# Mutating a nanobody against a 2'-5' RNA ligase family protein

The target is a 2'-5' RNA ligase family protein from Ottowia sp.

Target sequence: MPLPLPAPGLRRLFVCLLPHEPARHAIARLRSEWHWPAHRWWTESERLHVTVADPLYYADAELARLREGLRQLRFGPFTLRLQRAHVGGSHLVLQATPSPAFKALQAEVADLARRAHAPFWHRPGAHVTLSRDALGVAPPRLPQAIDWPVSEVCLVWLQLTPEVGRRHYEVLATCGASEALVAPAQLSFGFQ

Starting nanobody, numbered sequentially along the chain: QVQLQESGGGLVQAGGSLRLSCAGSGRTSSLILMAWFRQAPGKEREFVSSIDLRVGFKVYRDSVKGRFTIARDNAANAVYLQMNSLKPEDTAVYYCAAVEKETDRFYWGQGTQVTVSS

Structure prediction before any mutation:
């Protein structure tokens, strides 16, 4: 018997950063170099992300307002630096160094959610999950930091695919960074 | 391995009130959401209200905002739906649902009939 479909009018949504191809490839190279038990699996490449707002359930009206708000979000591009591997429970994550730009982005998304009259929740710090099958595995050492440039923020619908019983991420909206918000600050430094 | 039991349905005149209850039993520690859905004859099941069990955020279908209130009783591992200012269009079978964290699987109760007469 197939799994029940998601409930109509209620969707599990989160706000995240998706990796550009060089970051995705750097993670793939890193995982290929680690000694990993053959029967343990990696998070699928298509599901790699850094969470900005944790998944919660929203009604259609909240989704519509969040989608519109995200289209109007303004932020400058920045880079996260993934520097530490950590295993907590069954999750292997790469943790980013503290990022004032990431904190500011989380604050902007919180304000967007407040204006949309929508619930909002996030955990501090940026990280990416590389495996959800790491219980009891010692975290490998990270030989080099991985740079994750951030130029886009996504609103994503997290759904279970009934036929195969796995999660599917559907991007419902994106907001690109504005290069102009970074370029004026860099020119200011150059004139001193 | 989660069982849900609804109660509190019945017949009420328009403008009246009902309180529905949903008690969860079994492996409830992994649940992240409890919710109410409803289904009128000849229509599809539709979302009514939900409460996130971890952070307590409440969500309502627009047509019931201000009239319905969802609440949680942590001691009884139960949720309630207080339905005020009921209208004939609220007539439906009301289902309790719960969502499991790891699978996003929905568990469903048997349903309780709410009938609002004009």
């Amino acid at each position: 018997m197939p799994l029940p479909l998601p409930a109509p009018g209620l969707r599990r949504l989160f706000v995240c950063l998706l990796p550009h191809e060089p970051a995705r490839h750097a993670i793939a190279r890193l995982r290929s170099e680690w000694h990993w038990p053959a029967h343990r699996w990696w998070t699928e490449s298509e599901r790699l992300h850094v969470t900005v707002a944790d998944p919660l359930y929203y009604a259609d009206a909240e989704l519509a307002r969040l989608r519109e708000g995200l289209r109007q979000l303004r932020f400058g591009p920045f880079t996260l630096r993934l520097q530490r591997a950590h295993v907590g429970g069954s999750h292997l994550v790469l943790q980013a160094t503290p990022s004032p730009a990431f904190k500011a982005l989380q604050a902007e998304v919180a304000d967007l959610a407040r204006r949309a009259h929508a619930p909002f929740w996030h955990r501090p710090g940026a990280h990416v999950t590389l495996s959800r099958d790491a219980l009891g595995v010692a975290p490998p050492r990270l030989p080099q930091a991985i740079d994750w440039p951030v130029s886009e923020v996504c609103l994503v619908w997290l759904q279970l695919t009934p036929e195969v019983g796995r999660r599917h991420y559907e991007v419902l909206a994106t907001c690109g960074a504005s290069e102009a918000l970074v370029a004026p600050a860099q020119l200011s430094f150059g004139f001193q | 391995q989660v069982q849900l039991q609804e109660s509190g349905g019945g017949l009420v005149q328009a403008g009246g009130s009902l309180r529905l209850s949903c008690a969860g039993s079994g492996r409830t520690s992994s649940l992240i959401l409890m919710a109410w859905f409803r289904q009128a004859p000849g229509k599809e099941r539709e979302f009514v209200s939900s409460i996130d069990l971890r952070v307590g955020f409440k969500v309502y279908r627009d047509s019931v905002k201000g009239r319905f209130t969802i609440a949680r009783d942590n001691a009884a591992n139960a949720v309630y739906l207080q339905m005020n200012s009921l209208k004939p269009e609220d007539t439906a079978v009301y289902y309790c649902a719960a969502v499991e964290k790891e699978t996003d699987r929905f568990y469903w109760g048997q349903g309780t009939q709410v009938t609002v007469s004009s």

Every structure and outcome here is a computed view of the interface, and none is a laboratory measurement.

## Step 1: I32→V, S50→N, F57→Y

The nanobody takes I32→V in CDR1 with S50→N and F57→Y in CDR2, and the predicted effect is strongly negative. In the starting design, I32 only grazes target R12 and Y57, S50 grazes target L10, and F57 rests against target P119. The variant has no reliable placement on the target, so its contacts cannot be read. The mutations trim a hydrophobic side chain, enlarge a polar one and add a hydroxyl to a ring, and any of these could be responsible. The starting design remains the current lead.

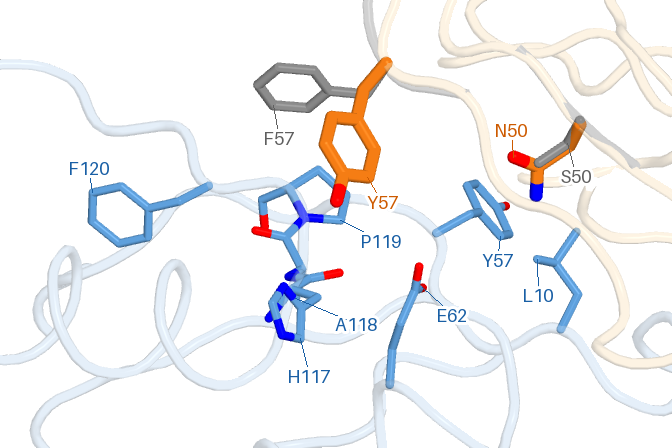
F57→Y and S50→N are laid onto the earlier pose near target L10, Y57 and P119, with old side chains gray, new ones orange and target residues blue. The close-ups each come from a single predicted structure, whose polar contacts are dashed; the text goes by what most predictions agree on, which may be fewer bonds.

## Step 2: L33→I

With L33→I in CDR1, the design ranks far lower. Binder L33 lies against the ring of target Y57, whereas the isoleucine version yields no trustworthy pose. The two side chains are equal in size and similarly hydrophobic, so this position probably cares about exactly where the carbon atoms fall. Leucine stays.

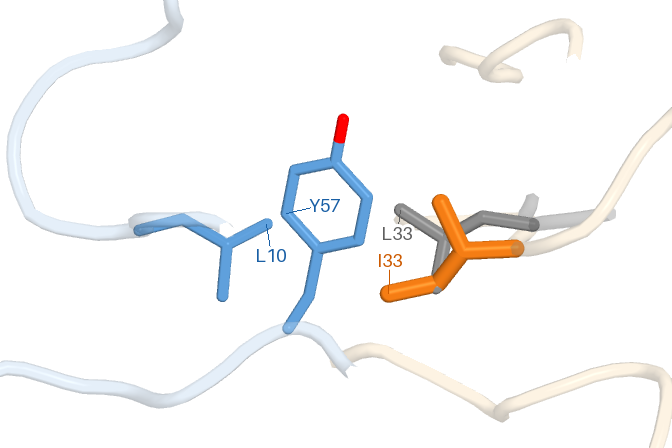
L33→I is shown with target L10 and Y57.

## Step 3: V99→L, R105→K, F106→S

CDR3 receives V99→L, R105→K and F106→S, which together have a large negative predicted effect. In the current lead, V99 and F106 both press on target Y57, F106 also meets target A7, and R105 has no consistent partner. The variant finds no dependable pose. Replacing an aromatic ring with a small polar serine is a plausible cause, though the other mutations may contribute. All three are dropped.

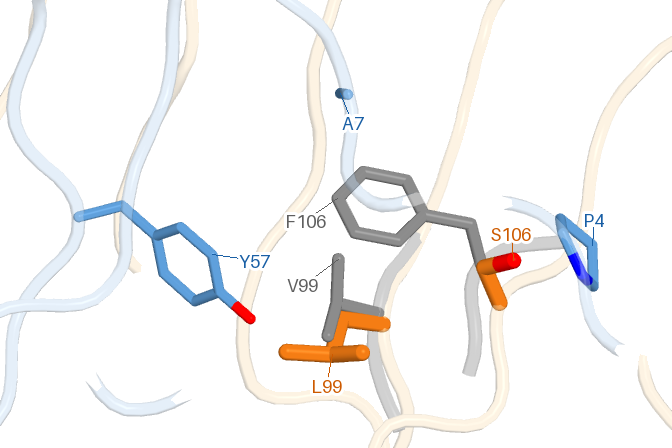
F106→S and V99→L are overlaid on the earlier pose beside target P4, A7 and Y57.

## Step 4: V59→L

V59→L in CDR2 ranks higher. The binder's valine packed against target A59, while leucine reaches target Y58, E62 and P119. Its extra length appears to let it span a strand, a helix and a loop of the target. Even the charged E62 can offer such a contact, since glutamate has a nonpolar stem. This variant becomes the current lead.

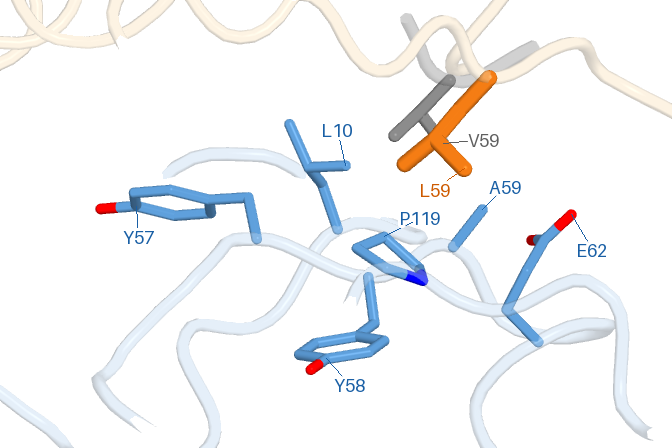
V59→L is shown among target Y58, A59, E62 and P119.

## Step 5: L59→I, T103→V, D104→Q

Combining L59→I in CDR2 with T103→V and D104→Q in CDR3 sends the design much lower in the ranking. Before the change, binder L59 spans target Y58, E62 and P119, T103 has no stable contact, and D104 lies against target R12 and forms a salt bridge with it. Afterward the complex is too uncertain to interpret. Isoleucine may fit the leucine's site poorly, and neutral glutamine cannot make a salt bridge, but this step does not separate those explanations. The current lead is unchanged.

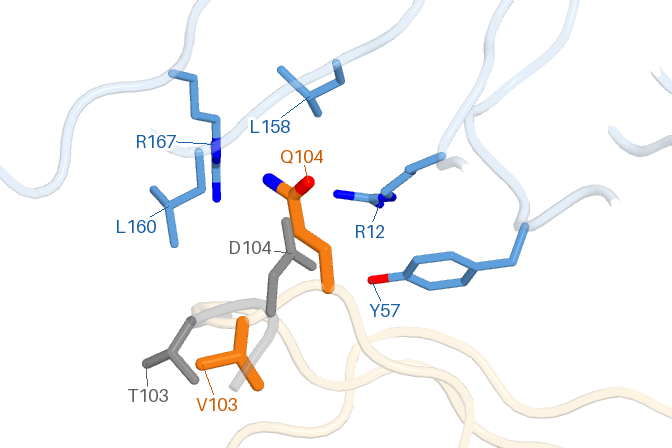
D104→Q and T103→V are shown near target R12, L160 and R167.

## Step 6: D104→G, F106→W

For D104→G and F106→W in CDR3, the predicted effect is strongly positive. Glycine gives up the salt bridge to target R12 and only brushes target L160 and P162. Tryptophan covers the same target residues as phenylalanine did, P6, A7 and Y57, with a broader ring system. Nearby, binder K101 gains a backbone hydrogen bond with target R12, and binder R105 now packs against target P162.

Glycine may let the loop settle differently, and tryptophan may bury more nonpolar surface, but neither can be credited alone. The salt bridge is evidently dispensable in this combination. Both mutations join the current lead.

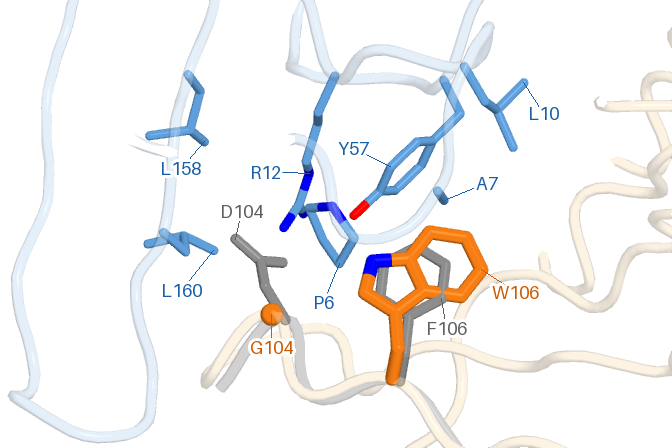
F106→W and D104→G are shown with target P6, A7, R12, Y57 and L160.

## Step 7: L33→V, V55→L, T103→E

One mutation in each CDR, L33→V, V55→L and T103→E, gives a design that ranks higher. Binder V33 keeps the contact with target Y57. L55 retains the valine's contact with target W121 and adds target L56, while E103, like threonine before it, only skims target L160 and P162. Elsewhere, binder E102 picks up a backbone hydrogen bond with target R167, and W106 trades target P6 for L10.

The longer hydrophobic side chain at 55 is an appealing explanation, although it is not isolated. Valine also branches next to the backbone, as isoleucine does, so such branching alone is unlikely to explain step 2. All three mutations are carried forward.

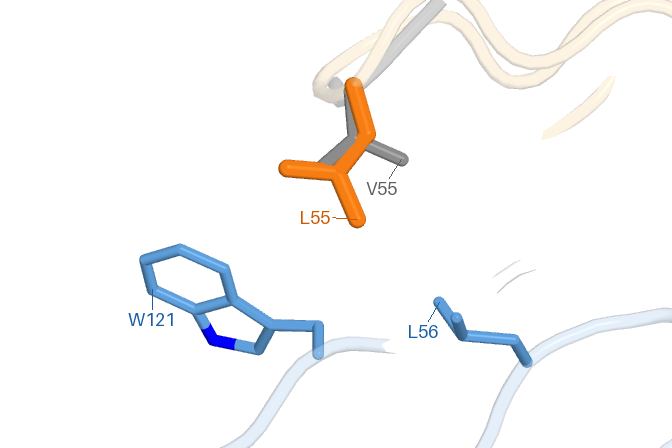
V55→L is shown beside target L56 and W121.

## Step 8: F57→L

The predicted effect of F57→L in CDR2 is negative. In the current lead, the binder's phenylalanine lies against target P119 and F120, whereas leucine touches only P119. Framework residue F47 also loses its contact with target G9. A broad, flat ring seems to cover this target loop better than a smaller aliphatic side chain, so F57 is kept.

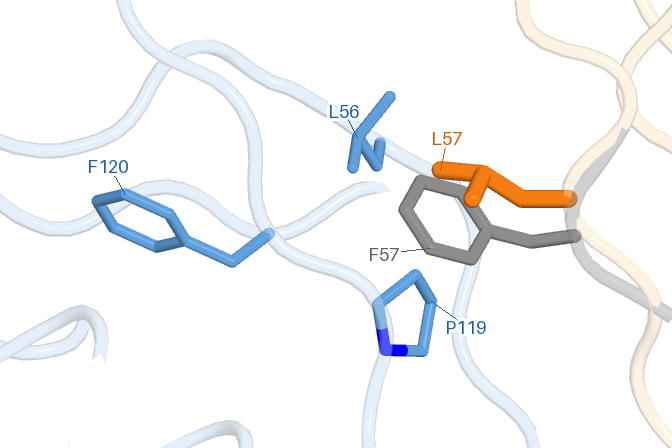
F57→L is shown near target L56, P119 and F120.

## Step 9: D52→W, R54→I, E102→Y

D52→W and R54→I in CDR2, together with E102→Y in CDR3, rank far below the current lead. Binder D52 had been at the edge of target L56, R54 had lain against target W121, and E102 had made a backbone hydrogen bond with target R167. No convincing pose emerges for the variant. Tryptophan may be too bulky at 52, or isoleucine may be a poor substitute for a long arginine lying along an aromatic ring. The cause is unresolved, and none of the mutations is adopted.

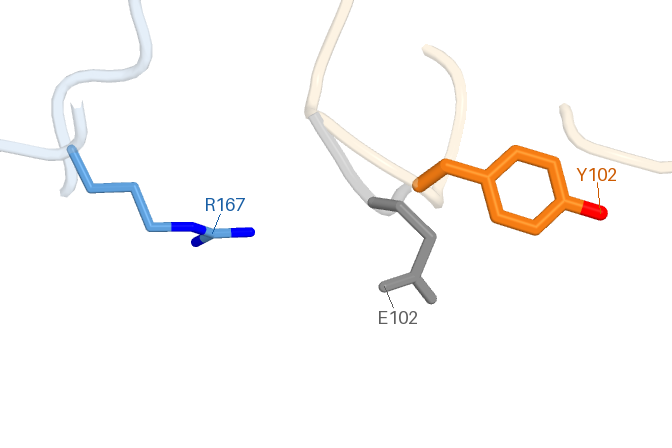
E102→Y is laid onto the earlier pose beside target R167.

## Step 10: V33→I, F57→P

Pairing V33→I in CDR1 with F57→P in CDR2 has a strongly negative predicted effect. The original residues contact target Y57 and the target's P119–F120 loop, respectively, and the variant cannot be placed with confidence. Both mutations are suspect: isoleucine at 33 was unfavorable by itself in step 2, and proline removes the aromatic ring while constraining the backbone. The current lead stands.

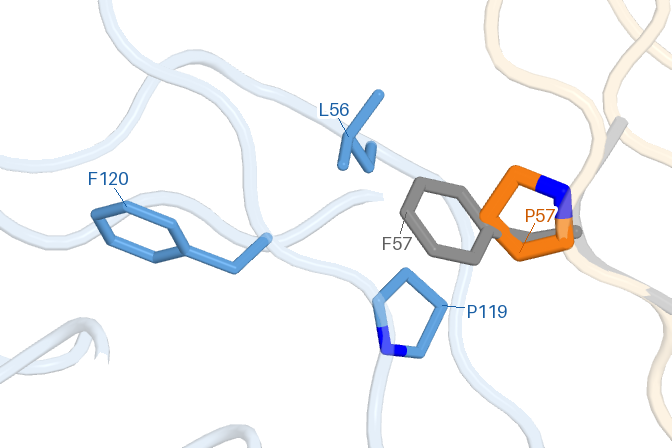
F57→P is overlaid on the earlier pose near target L56, P119 and F120.

## Step 11: G104→D, R105→E

With G104→D and R105→E in CDR3, the design falls far down the ranking. In the current lead, G104 lightly touches target Y57, L160 and P162, and R105 packs against P162 while forming a salt bridge with target E163. The variant's pose is unreliable. Reversing the charge at 105 would set like charges near each other, and it creates an unbroken acidic run from binder residue 102 to 105. Repulsion is a reasonable inference, though losing glycine's flexibility could matter too. Neither mutation is kept.

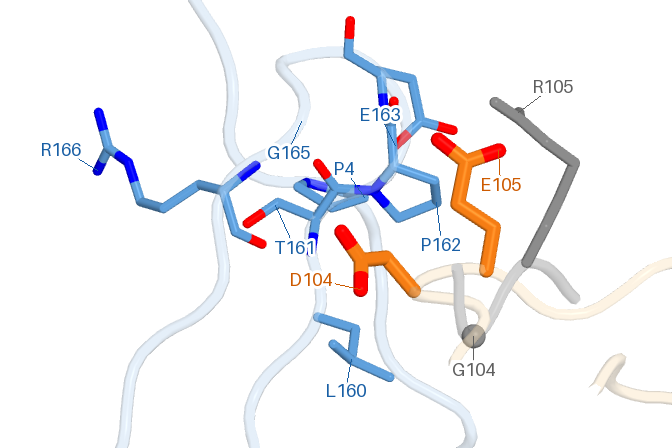
G104→D and R105→E are laid onto the earlier pose near target L160, P162 and E163.

## Step 12: E103→Q, R105→P

The CDR3 mutations E103→Q and R105→P produce a large negative predicted effect. The pose shifts, and glutamine now packs against and hydrogen-bonds to target R167, where glutamate had only skimmed target L160 and P162. Proline, however, keeps neither of the arginine's contacts with target P162 and E163.

The backbone hydrogen bond with target R12 passes from binder K101 to E102. Binder I32 also leaves target Y57, and L55 leaves target L56. A new hydrogen bond apparently does not make up for packing lost across the interface, and the pair is set aside.

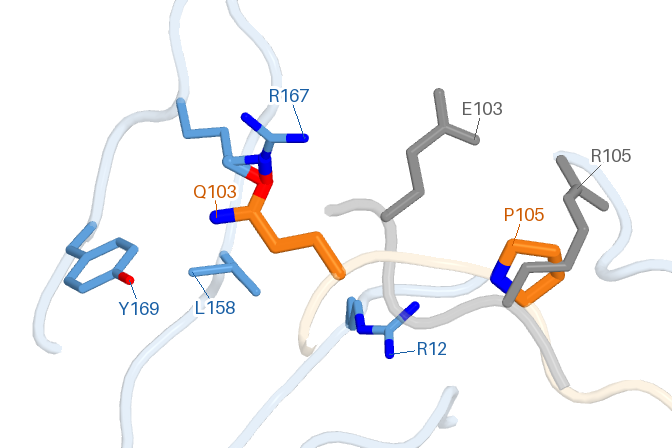
E103→Q and R105→P are shown near target R12 and R167, with the old binder laid onto the new pose.

## Step 13: F57→Y

On its own, F57→Y in CDR2 ranks about level with the current lead. Tyrosine preserves the packing against target P119 and meets target F120 through a hydrogen bond to its backbone, in place of phenylalanine's packing. The exchange looks even, consistent with this site favoring an aromatic ring. It also hints that the other mutations drove step 1, although the surrounding design has since changed. F57 remains.

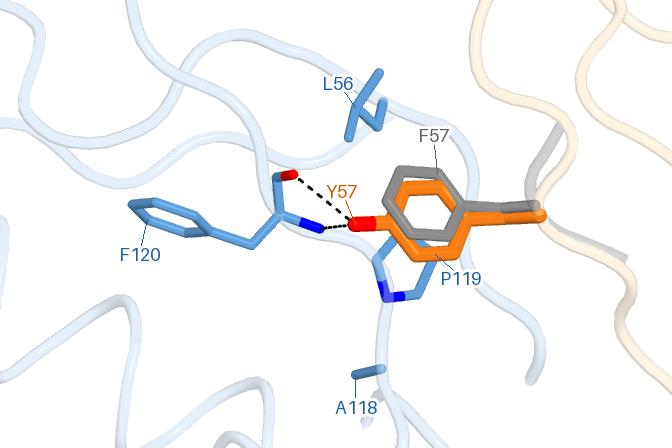
F57→Y is shown with target A118, P119 and F120.

## Step 14: L59→V, K101→R

L59→V in CDR2 and K101→R in CDR3 rank much lower. In the current lead, binder L59 nestles among target Y58, A59, E62 and P119, and K101 has a backbone hydrogen bond with target R12. The variant settles into no credible pose. Returning to valine undoes the gain of step 4, but arginine's bulkier tip may add a penalty of its own. L59 and K101 are retained.

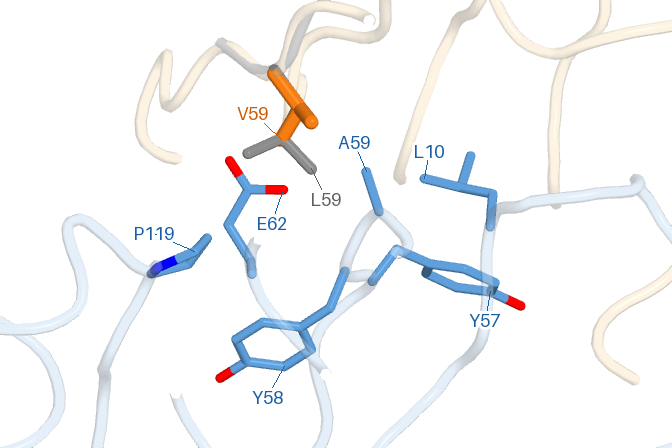
L59→V is overlaid on the earlier pose among target Y58, A59, E62 and P119.

## Step 15: F57→M, L59→F

For F57→M with L59→F, both in CDR2, the predicted effect is sharply negative. The nanobody adopts a different pose. Binder residue 57 moves from target P119 and F120 to target Y57, and residue 59 abandons its site for target A7, L10 and Y57. Phenylalanine may be too large for the leucine's place, or methionine may hold the target loop poorly. The new contacts belong to a less favored arrangement, so the current lead is kept.

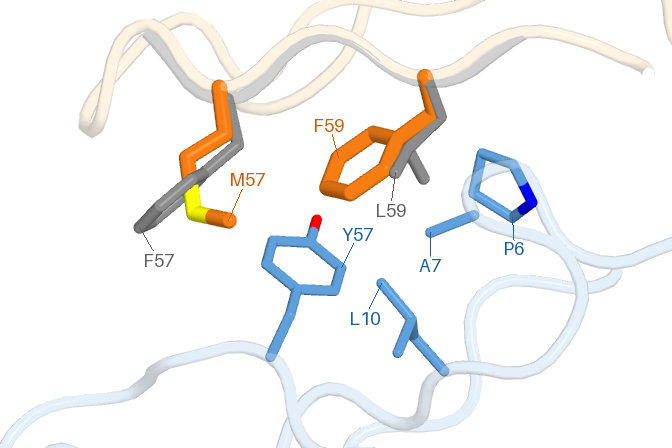
L59→F and F57→M are shown near target A7, L10 and Y57, with the old binder laid onto the new pose.

## Step 16: R54→Y, L55→T, F57→R

Changing CDR2 by R54→Y, L55→T and F57→R leaves the design ranked far lower. The original residues cover adjoining parts of the target: R54 lies on W121, L55 on L56 and W121, and F57 on P119 and F120. The variant has no well-defined pose. A short polar threonine and a charged arginine probably suit this nonpolar surface poorly, though individual contributions are unknown. None of the three is carried forward.

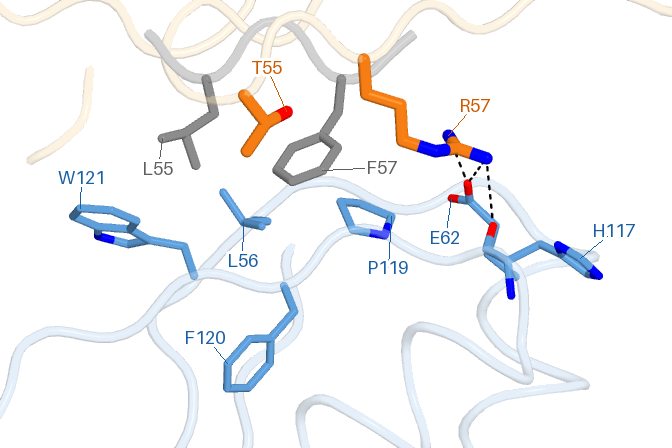
F57→R and L55→T are shown near target L56, P119, F120 and W121.

## The final design

The best design is the one from step 7, carrying L33→V, V55→L, V59→L, T103→E, D104→G and F106→W. It ranks far higher than the start, and its interface is predicted with confidence.

Final sequence: QVQLQESGGGLVQAGGSLRLSCAGSGRTSSLIVMAWFRQAPGKEREFVSSIDLRLGFKLYRDSVKGRFTIARDNAANAVYLQMNSLKPEDTAVYYCAAVEKEEGRWYWGQGTQVTVSS

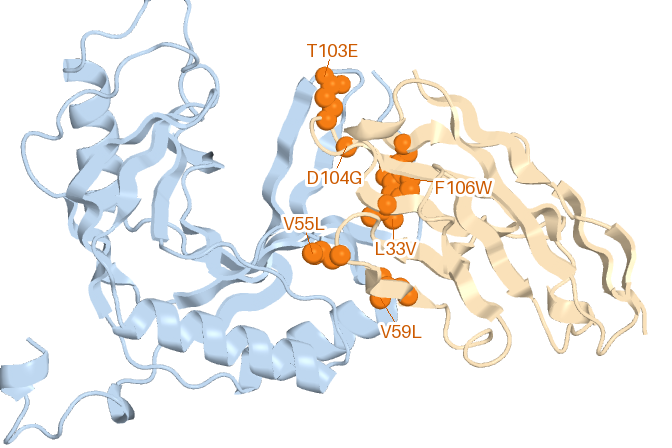
The final complex shows the target in pale blue and the binder in pale orange, with side chains that differ from the start as orange spheres.

## What the predictions favor against this target

The predictions favor well-fitted hydrophobic coverage of two regions. One centers on target Y57, which binder I32, V33, V99 and W106 contact, and extends over target A7 to L10, covered by W106 and framework residues F37, F47 and W108. Valine or leucine at 33 and a large aromatic at 106 appear in the favored designs.

The other region includes target L56, Y58, A59, E62 and P119 to W121, and is served mainly by CDR2. The clearest preferences are leucine at binder position 59 and phenylalanine or tyrosine at 57, each supported by single mutations. R54 and L55 cover target W121, though their support comes only from combined changes.

CDR3 supplies the polar contacts: backbone hydrogen bonds from K101 and E102 to target R12 and R167, and a salt bridge from R105 to target E163. The favored loop has glycine at 104 and keeps that arginine. Framework K65 remains close to the like-charged target R65, an untested feature.

The predictions argue against isoleucine at binder position 33, giving up the ring at 57, and shortening leucine 59. Less directly, they disfavor other replacements at 59, small polar residues at 55 or 106, and glutamate or proline at 105.